User: The target is ribonuclease VapC from Alphaproteobacteria: MFIDASAFCAVLLGEPERDLLLEQMISASHAYTSAIAVWETVRALSREADREIQQASMMVETLVDAIDAELVAIGMAEQRLAVEAFERFGKGRHPAALNMGDCFAYACARRLNVPLLFKGNDFSRTDIGVVG
The starting nanobody is: QVQLQESGGGLVQAGGSLRLSCAASGNISTIVRMGWYRQAPGKERELVAGISGRGRTDYADSVKGRFTISRDNAKNTVYLQMNSLKPEDTAVYYCAVEVFSPKEAGFLDIYWGQGTQVTVSS

Backbone model:
């Protein structure tokens, strides 16, 4: 599975979905994420939980390491797929209203041919495979 | 809120083998890592071996090739097979589990077993 920032945020902010999402992360045969998803999660924790940036970064790194997630590289193939995702599903273009981070999560999941783990409704209005 | 039940320690001659086991019960759905630590007299507690839910293993350099950690996810039980034991392996061995803290979602809590003595005689 590829783990979007929205799923990490739900876990680290203690949202109602925390235990279900964490169980899915731990039990997956392969867990992937990206530097963009990690960065977005750090920023969200800093804002939502009033954390210093370094503490928020440590929290995200602890979760990523604990679930044994692999950070995948983002190169030209992922960039092209992210641009395609924005054209098809982007904010202001489609009801899914994907932002930049969403488009890269979509692109990485497509390139790896794996389902996406997320919270919210954005990706459910796309053609991406979803976890559970 | 995790309970740990250890077994398998004892006295063994150098070159011998022992198998430690540790069963976790209670609130186990948030366990991310299980493992074994040891503490010899006058020394700090050190990691011996750890295993993730996906089966990724870590070993201290001093035990690589001699010790094997394994995990039965259905039983939430971790095992340490200790082969080719040396007198320097003599220590109290502690089972440990790491869970996501219910108080602080981005932090890990660690639960410790009571410890079991392993003594390797020459």
């Amino acid at each position: 599975m590829f783990i979007d920032a929205s799923a990490f945020c739900a876990v680290l902010l203690g949202e109602p979905e925390r235990d279900l999402l964490l169980e899915q992360m731990i039990s997956a045969s392969h867990a992937y994420t990206s530097a963009i998803a990690v960065w977005e999660t750090v920023r969200a924790l800093s804002r939502e939980a009033d954390r210093e940036i370094q503490q928020a970064s440590m929290m995200v790194e602890t979760l990523v390491d604990a679930i044994d997630a692999e950070l995948v590289a983002i190169g030209m193939a992922e960039q092209r797929l992210a641009v395609e995702a924005f054209e098809r599903f982007g904010k202001g273009r489609h009801p899914a209203a994907l932002n930049m981070g969403d488009c890269f999560a979509y692109a990485c999941a497509r390139r790896l041919n794996v389902p996406l783990l997320f919270k919210g409704n954005d990706f459910s209005r796309t053609d991406i495979g979803v976890v559970g | 809120q995790v309970q740990l039940q250890e077994s398998g320690g004892g006295l063994v001659q150098a070159g011998g083998s022992l198998r430690l086991s540790c069963a976790a019960s209670g609130n186990i759905s948030t366990i991310v890592r299980m493992g074994w630590y040891r503490q010899a007299p006058g020394k700090e507690r050190e990691l011996v071996a750890g295993i993730s839910g996906r089966g990724r293993t870590d070993y201290a350099d001093s035990v690589k090739g001699r010790f094997t950690i394994s995990r039965d996810n259905a039983k939430n039980t971790v095992y340490l097979q200790m082969n080719s034991l040396k007198p320097e392996d003599t220590a109290v061995y502690y089972c440990a589990v790491e869970v996501f803290s219910p108080k602080e979602a981005g932090f890990l809590d660690i639960y410790w077993g009571q410890g079991t003595q392993v003594t390797v005689s020459s």
Where do they meet?

Model: On a mostly helical surface, where target L12, L22, I26, M59 and L63 offer hydrophobic contacts and R18, D65 and D68 offer charges. Numbering is sequential along each chain. All structures and outcomes here are computed, not measured.

User: What does V32→T/R33→G in CDR1 do?

Model: It is predicted to weaken binding. Binder V32 rests against target I26 and A66, and R33 pairs with target D65. The variant has no reliable pose, so added polarity and lost charge are both possible causes.

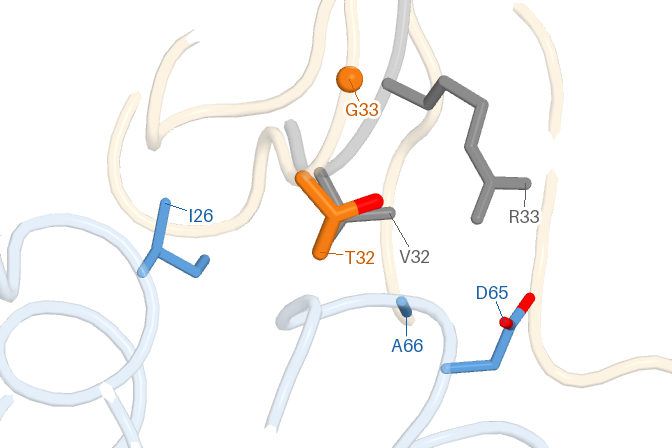
V32→T/R33→G near target I26, D65 and A66, with old side chains gray, new ones orange and target residues blue. Here and below, any dashes link polar atoms that lie close in one sampled model; some don't hold up in repeat predictions, and the text doesn't count them.

User: And S101→E/E104→D in CDR3?

Model: This ranks worse than the start. Binder S101 hydrogen-bonds to target R18 through its backbone, while E104 has no stable partner. The variant cannot be placed confidently, leaving the cause unclear.

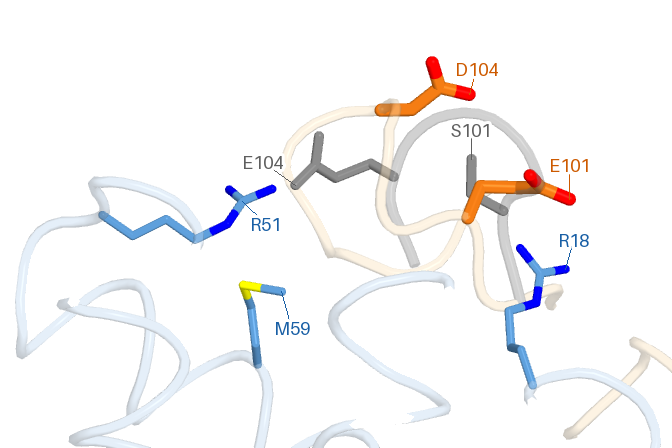
S101→E/E104→D near target R18, R51 and M59.

User: What about S29→I/R54→Y/F100→W, one mutation per CDR?

Model: It underperforms in silico. Originally, binder S29 grazes target I26, R54 hydrogen-bonds to the target backbone, and F100 contacts target L22 and L63. The new rings may fit poorly, but their placement is uncertain.

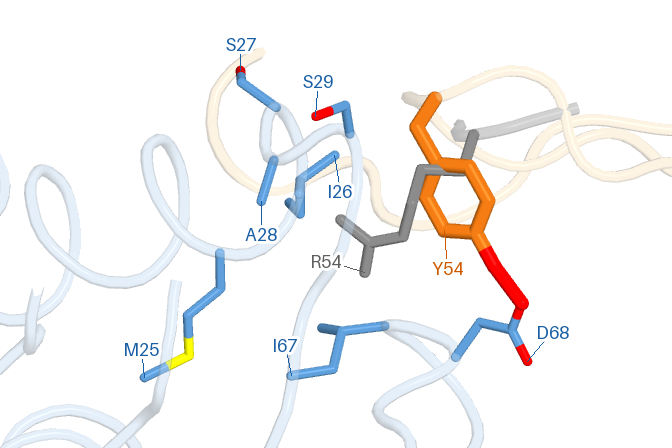
R54→Y near target M25, A28, I67 and D68.

User: How does T30→F/A105→V fare?

Model: It is predicted to bind better and becomes the incumbent, the design later mutations build on. In CDR1, T30 touches only target L22, whereas F30 spans D19, L22, E23 and I26. In CDR3, position 105 trades target L12 for V11, R18 and L22. Both larger side chains plausibly bury more surface.

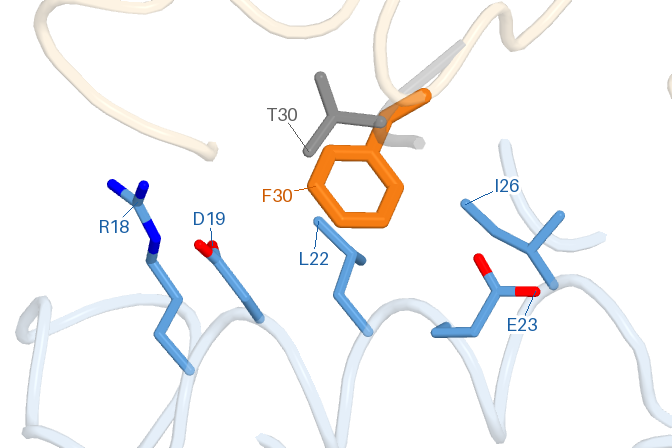
T30→F near target D19, L22, E23 and I26.

User: And F30→T/E104→D?

Model: That is a poorer predicted binder. It removes the broad F30 ring and shortens binder E104, which in the incumbent pairs with target R51 and touches M59. Either could matter, and no dependable pose emerges.

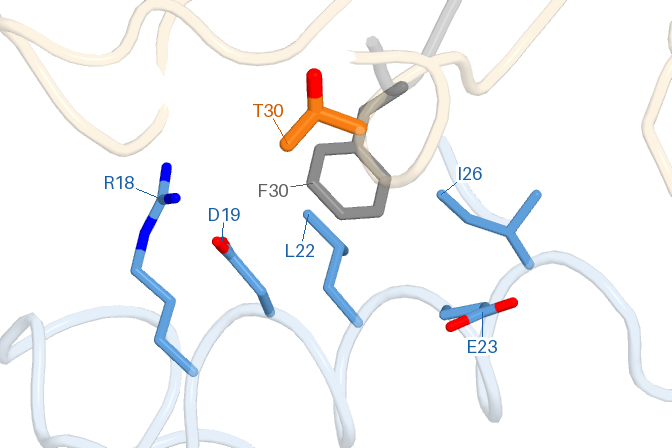
F30→T near target D19, L22, E23 and I26.

User: What does R54→G alone do in CDR2?

Model: It is predicted to strengthen binding and is kept. Arginine's hydrogen bonds to the backbone of target M25, A28 and I67 give way to a main-chain bond between G54 and target I26. Glycine may let the loop approach more closely. Binder R33 also gains a salt bridge to target D68, while V105 leaves target R18.

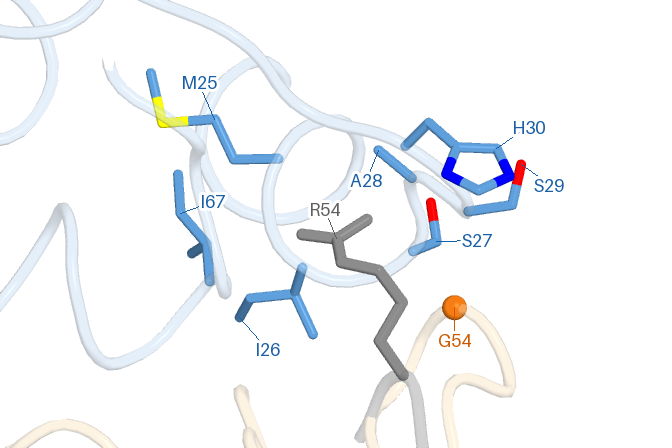
R54→G near target M25, I26, A28 and I67.

User: What about G53→H/F100→Y/P102→F?

Model: It ranks about level, so the incumbent stays. H53 hydrogen-bonds to target S27, which glycine only brushes. F102 covers target V11, R18 and L22, where proline grazes R18, and position 100 loses target I26. Salt bridges from binder R33 and E104 disappear, perhaps offsetting the gains.

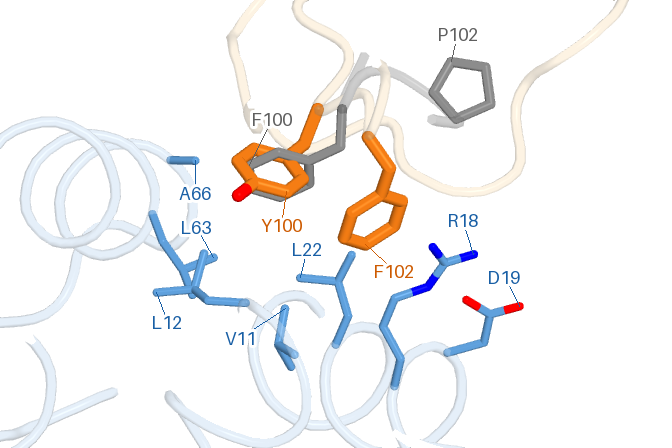
F100→Y/P102→F near target V11, R18, L22 and L63.

User: And I31→P/R33→Y/G106→L?

Model: It is predicted to bind far worse. In the incumbent, I31 skims target I26, R33 pairs with target D68, and G106 lies lightly against target L12, M59 and T62. Proline might distort CDR1, tyrosine removes a charge, and leucine might crowd CDR3, but no trustworthy pose distinguishes these.

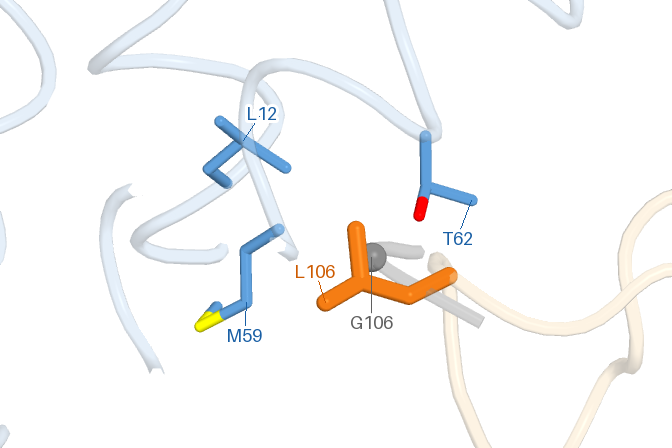
G106→L near target L12, M59 and T62.

User: How about V32→T/G53→H?

Model: This pair ranks far worse. Beforehand, V32 contacts target A66 and G53 brushes target I26 and S27. The new pose is uncertain, so contacts cannot explain the drop.

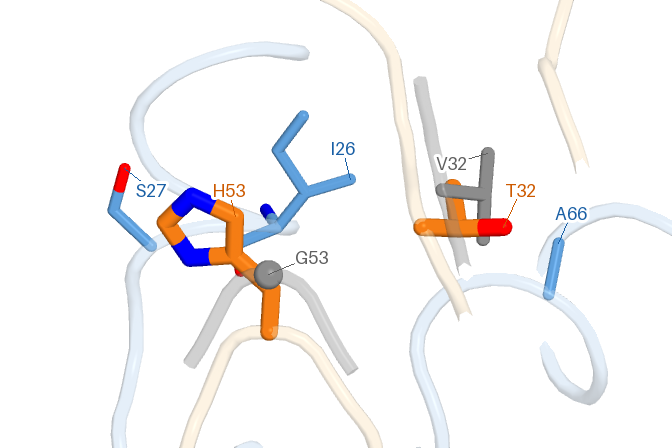
V32→T/G53→H near target I26, S27 and A66.

User: What does S52→T/P102→F/V105→G do?

Model: It outperforms the incumbent in silico and replaces it. In CDR2, T52 firms up a faint contact with target D68. F102 covers target V11, R18 and L22, while position 105 gives up V11 and L22, so the ring seems to inherit valine's role. Binder R56 gains a hydrogen bond to target H30, and R33 loses its salt bridge. No mutation earns sole credit.

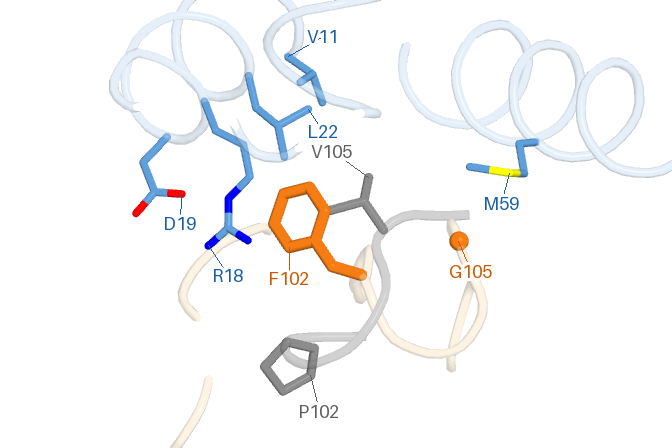
P102→F/V105→G near target V11, R18 and L22, with the old binder laid onto the new pose.

User: And S29→R/V32→T in CDR1?

Model: This is a better predicted binder, and both mutations carry forward. Binder S29 has no steady partner, whereas R29 forms salt bridges with target D19 and E23. T32, similar in shape to valine, keeps the contacts with target I26 and A66, so it is tolerated here despite appearing in earlier losers.

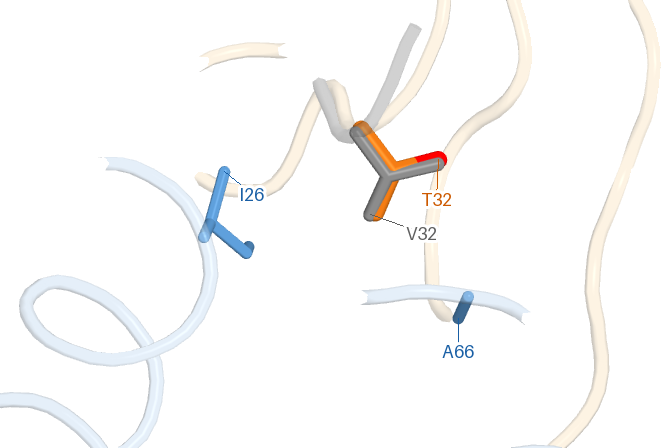
V32→T near target I26 and A66.

User: What about V99→I/F100→Y/L108→V in CDR3?

Model: It ranks better and becomes the incumbent. Position 99 has no stable target contact either way. Y100 keeps target L22 and L63 but loses A66, and V108 only grazes A66, which leucine presses against. These contacts do not explain the gain.

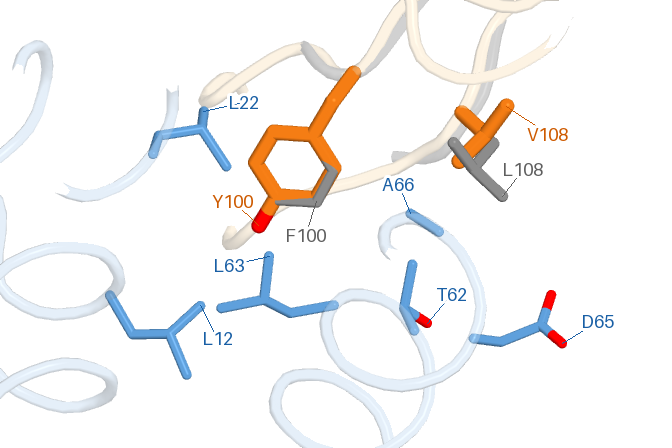
F100→Y/L108→V near target L22, T62, L63 and A66.

User: How does F30→I/Y100→F/F102→M fare?

Model: Binding is predicted to weaken greatly. I30 loses target D19 and E23, M102 shifts from target R18 and L22 to V11 and L12, and F100 regains target A66. Binder R29 also loses its bridge to target E23. Removing the rings at 30 and 102 is a plausible cause, though neither change is isolated.

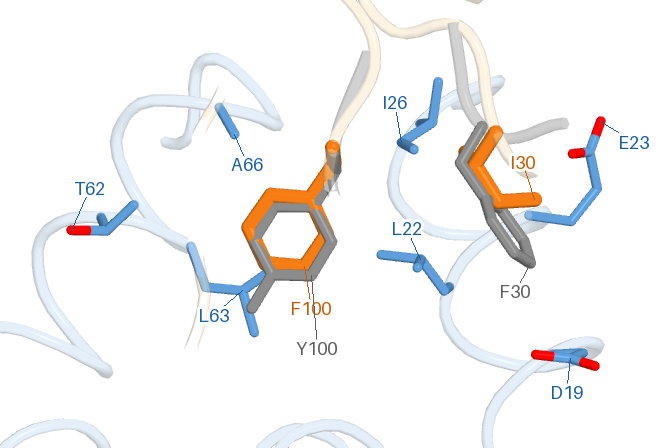
F30→I/Y100→F near target D19, L22, E23 and L63.

User: And R29→S alone?

Model: Predicted binding is essentially unchanged, and the incumbent stays. Serine gives up the salt bridges to target D19 and E23, suggesting that they add little here, perhaps because water competes for those charges.

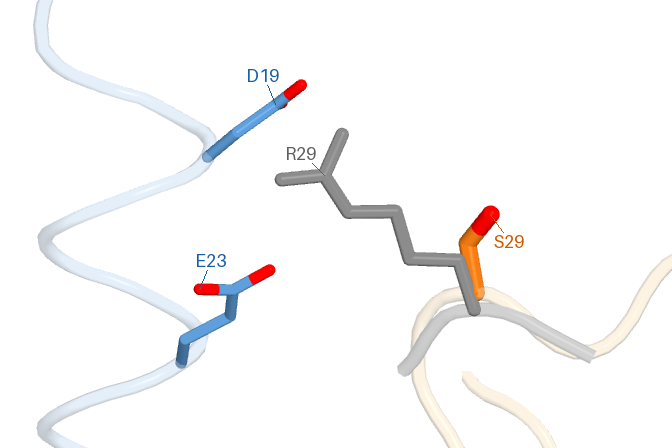
R29→S near target D19 and E23.

User: What about R29→K/Y100→H?

Model: It underperforms by a wide margin in silico. K29 keeps the bridge to target D19 but not E23, and H100 keeps target L22 but not L63. Since serine is tolerated at 29, the smaller, more polar ring at 100 is the likelier cause.

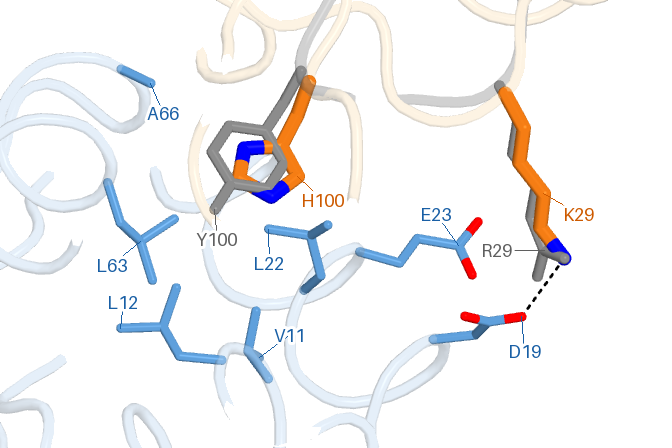
R29→K/Y100→H near target D19, L22, E23 and L63.

User: Which design is best overall?

Model: The incumbent, carrying S29→R/T30→F/V32→T/S52→T/R54→G/V99→I/F100→Y/P102→F/V105→G/L108→V. It ranks far better than the start and has a confidently predicted interface. Its sequence is: QVQLQESGGGLVQAGGSLRLSCAASGNIRFITRMGWYRQAPGKERELVAGITGGGRTDYADSVKGRFTISRDNAKNTVYLQMNSLKPEDTAVYYCAVEIYSFKEGGFVDIYWGQGTQVTVSS

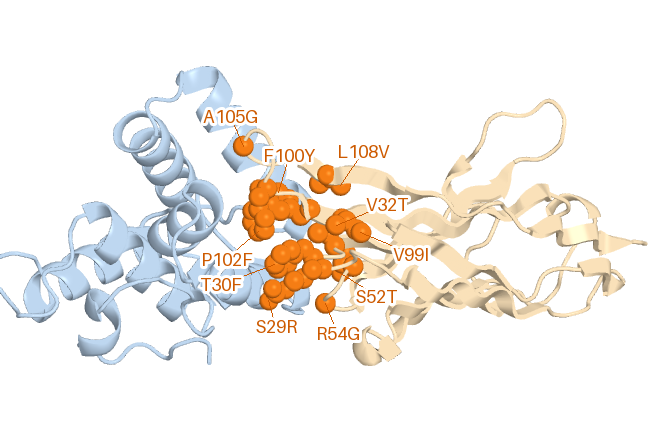
The final complex, with the target pale blue, the binder pale orange and side chains that differ from the start as orange spheres.

User: What does this target want from a binder?

Model: The predictions favor aromatic rings gathered around target L22. Binder F30 extends to target D19, E23 and I26, tyrosine or phenylalanine at 100 reaches target L63, and F102 reaches target R18. They also favor glycine at binder 54, bonded to the backbone of target I26, the only improvement traced to a single mutation.

Around this core, threonine or valine at binder 32 meets target I26 and A66, while binder T52 and positively charged R56 engage target D68. The salt bridges from binder R29 appear optional.

The predictions disfavor variants that remove the rings at 30 and 102, put histidine or tryptophan at 100, replace R33 or shorten E104. Each of those changes comes bundled with others, so its individual cost remains uncertain.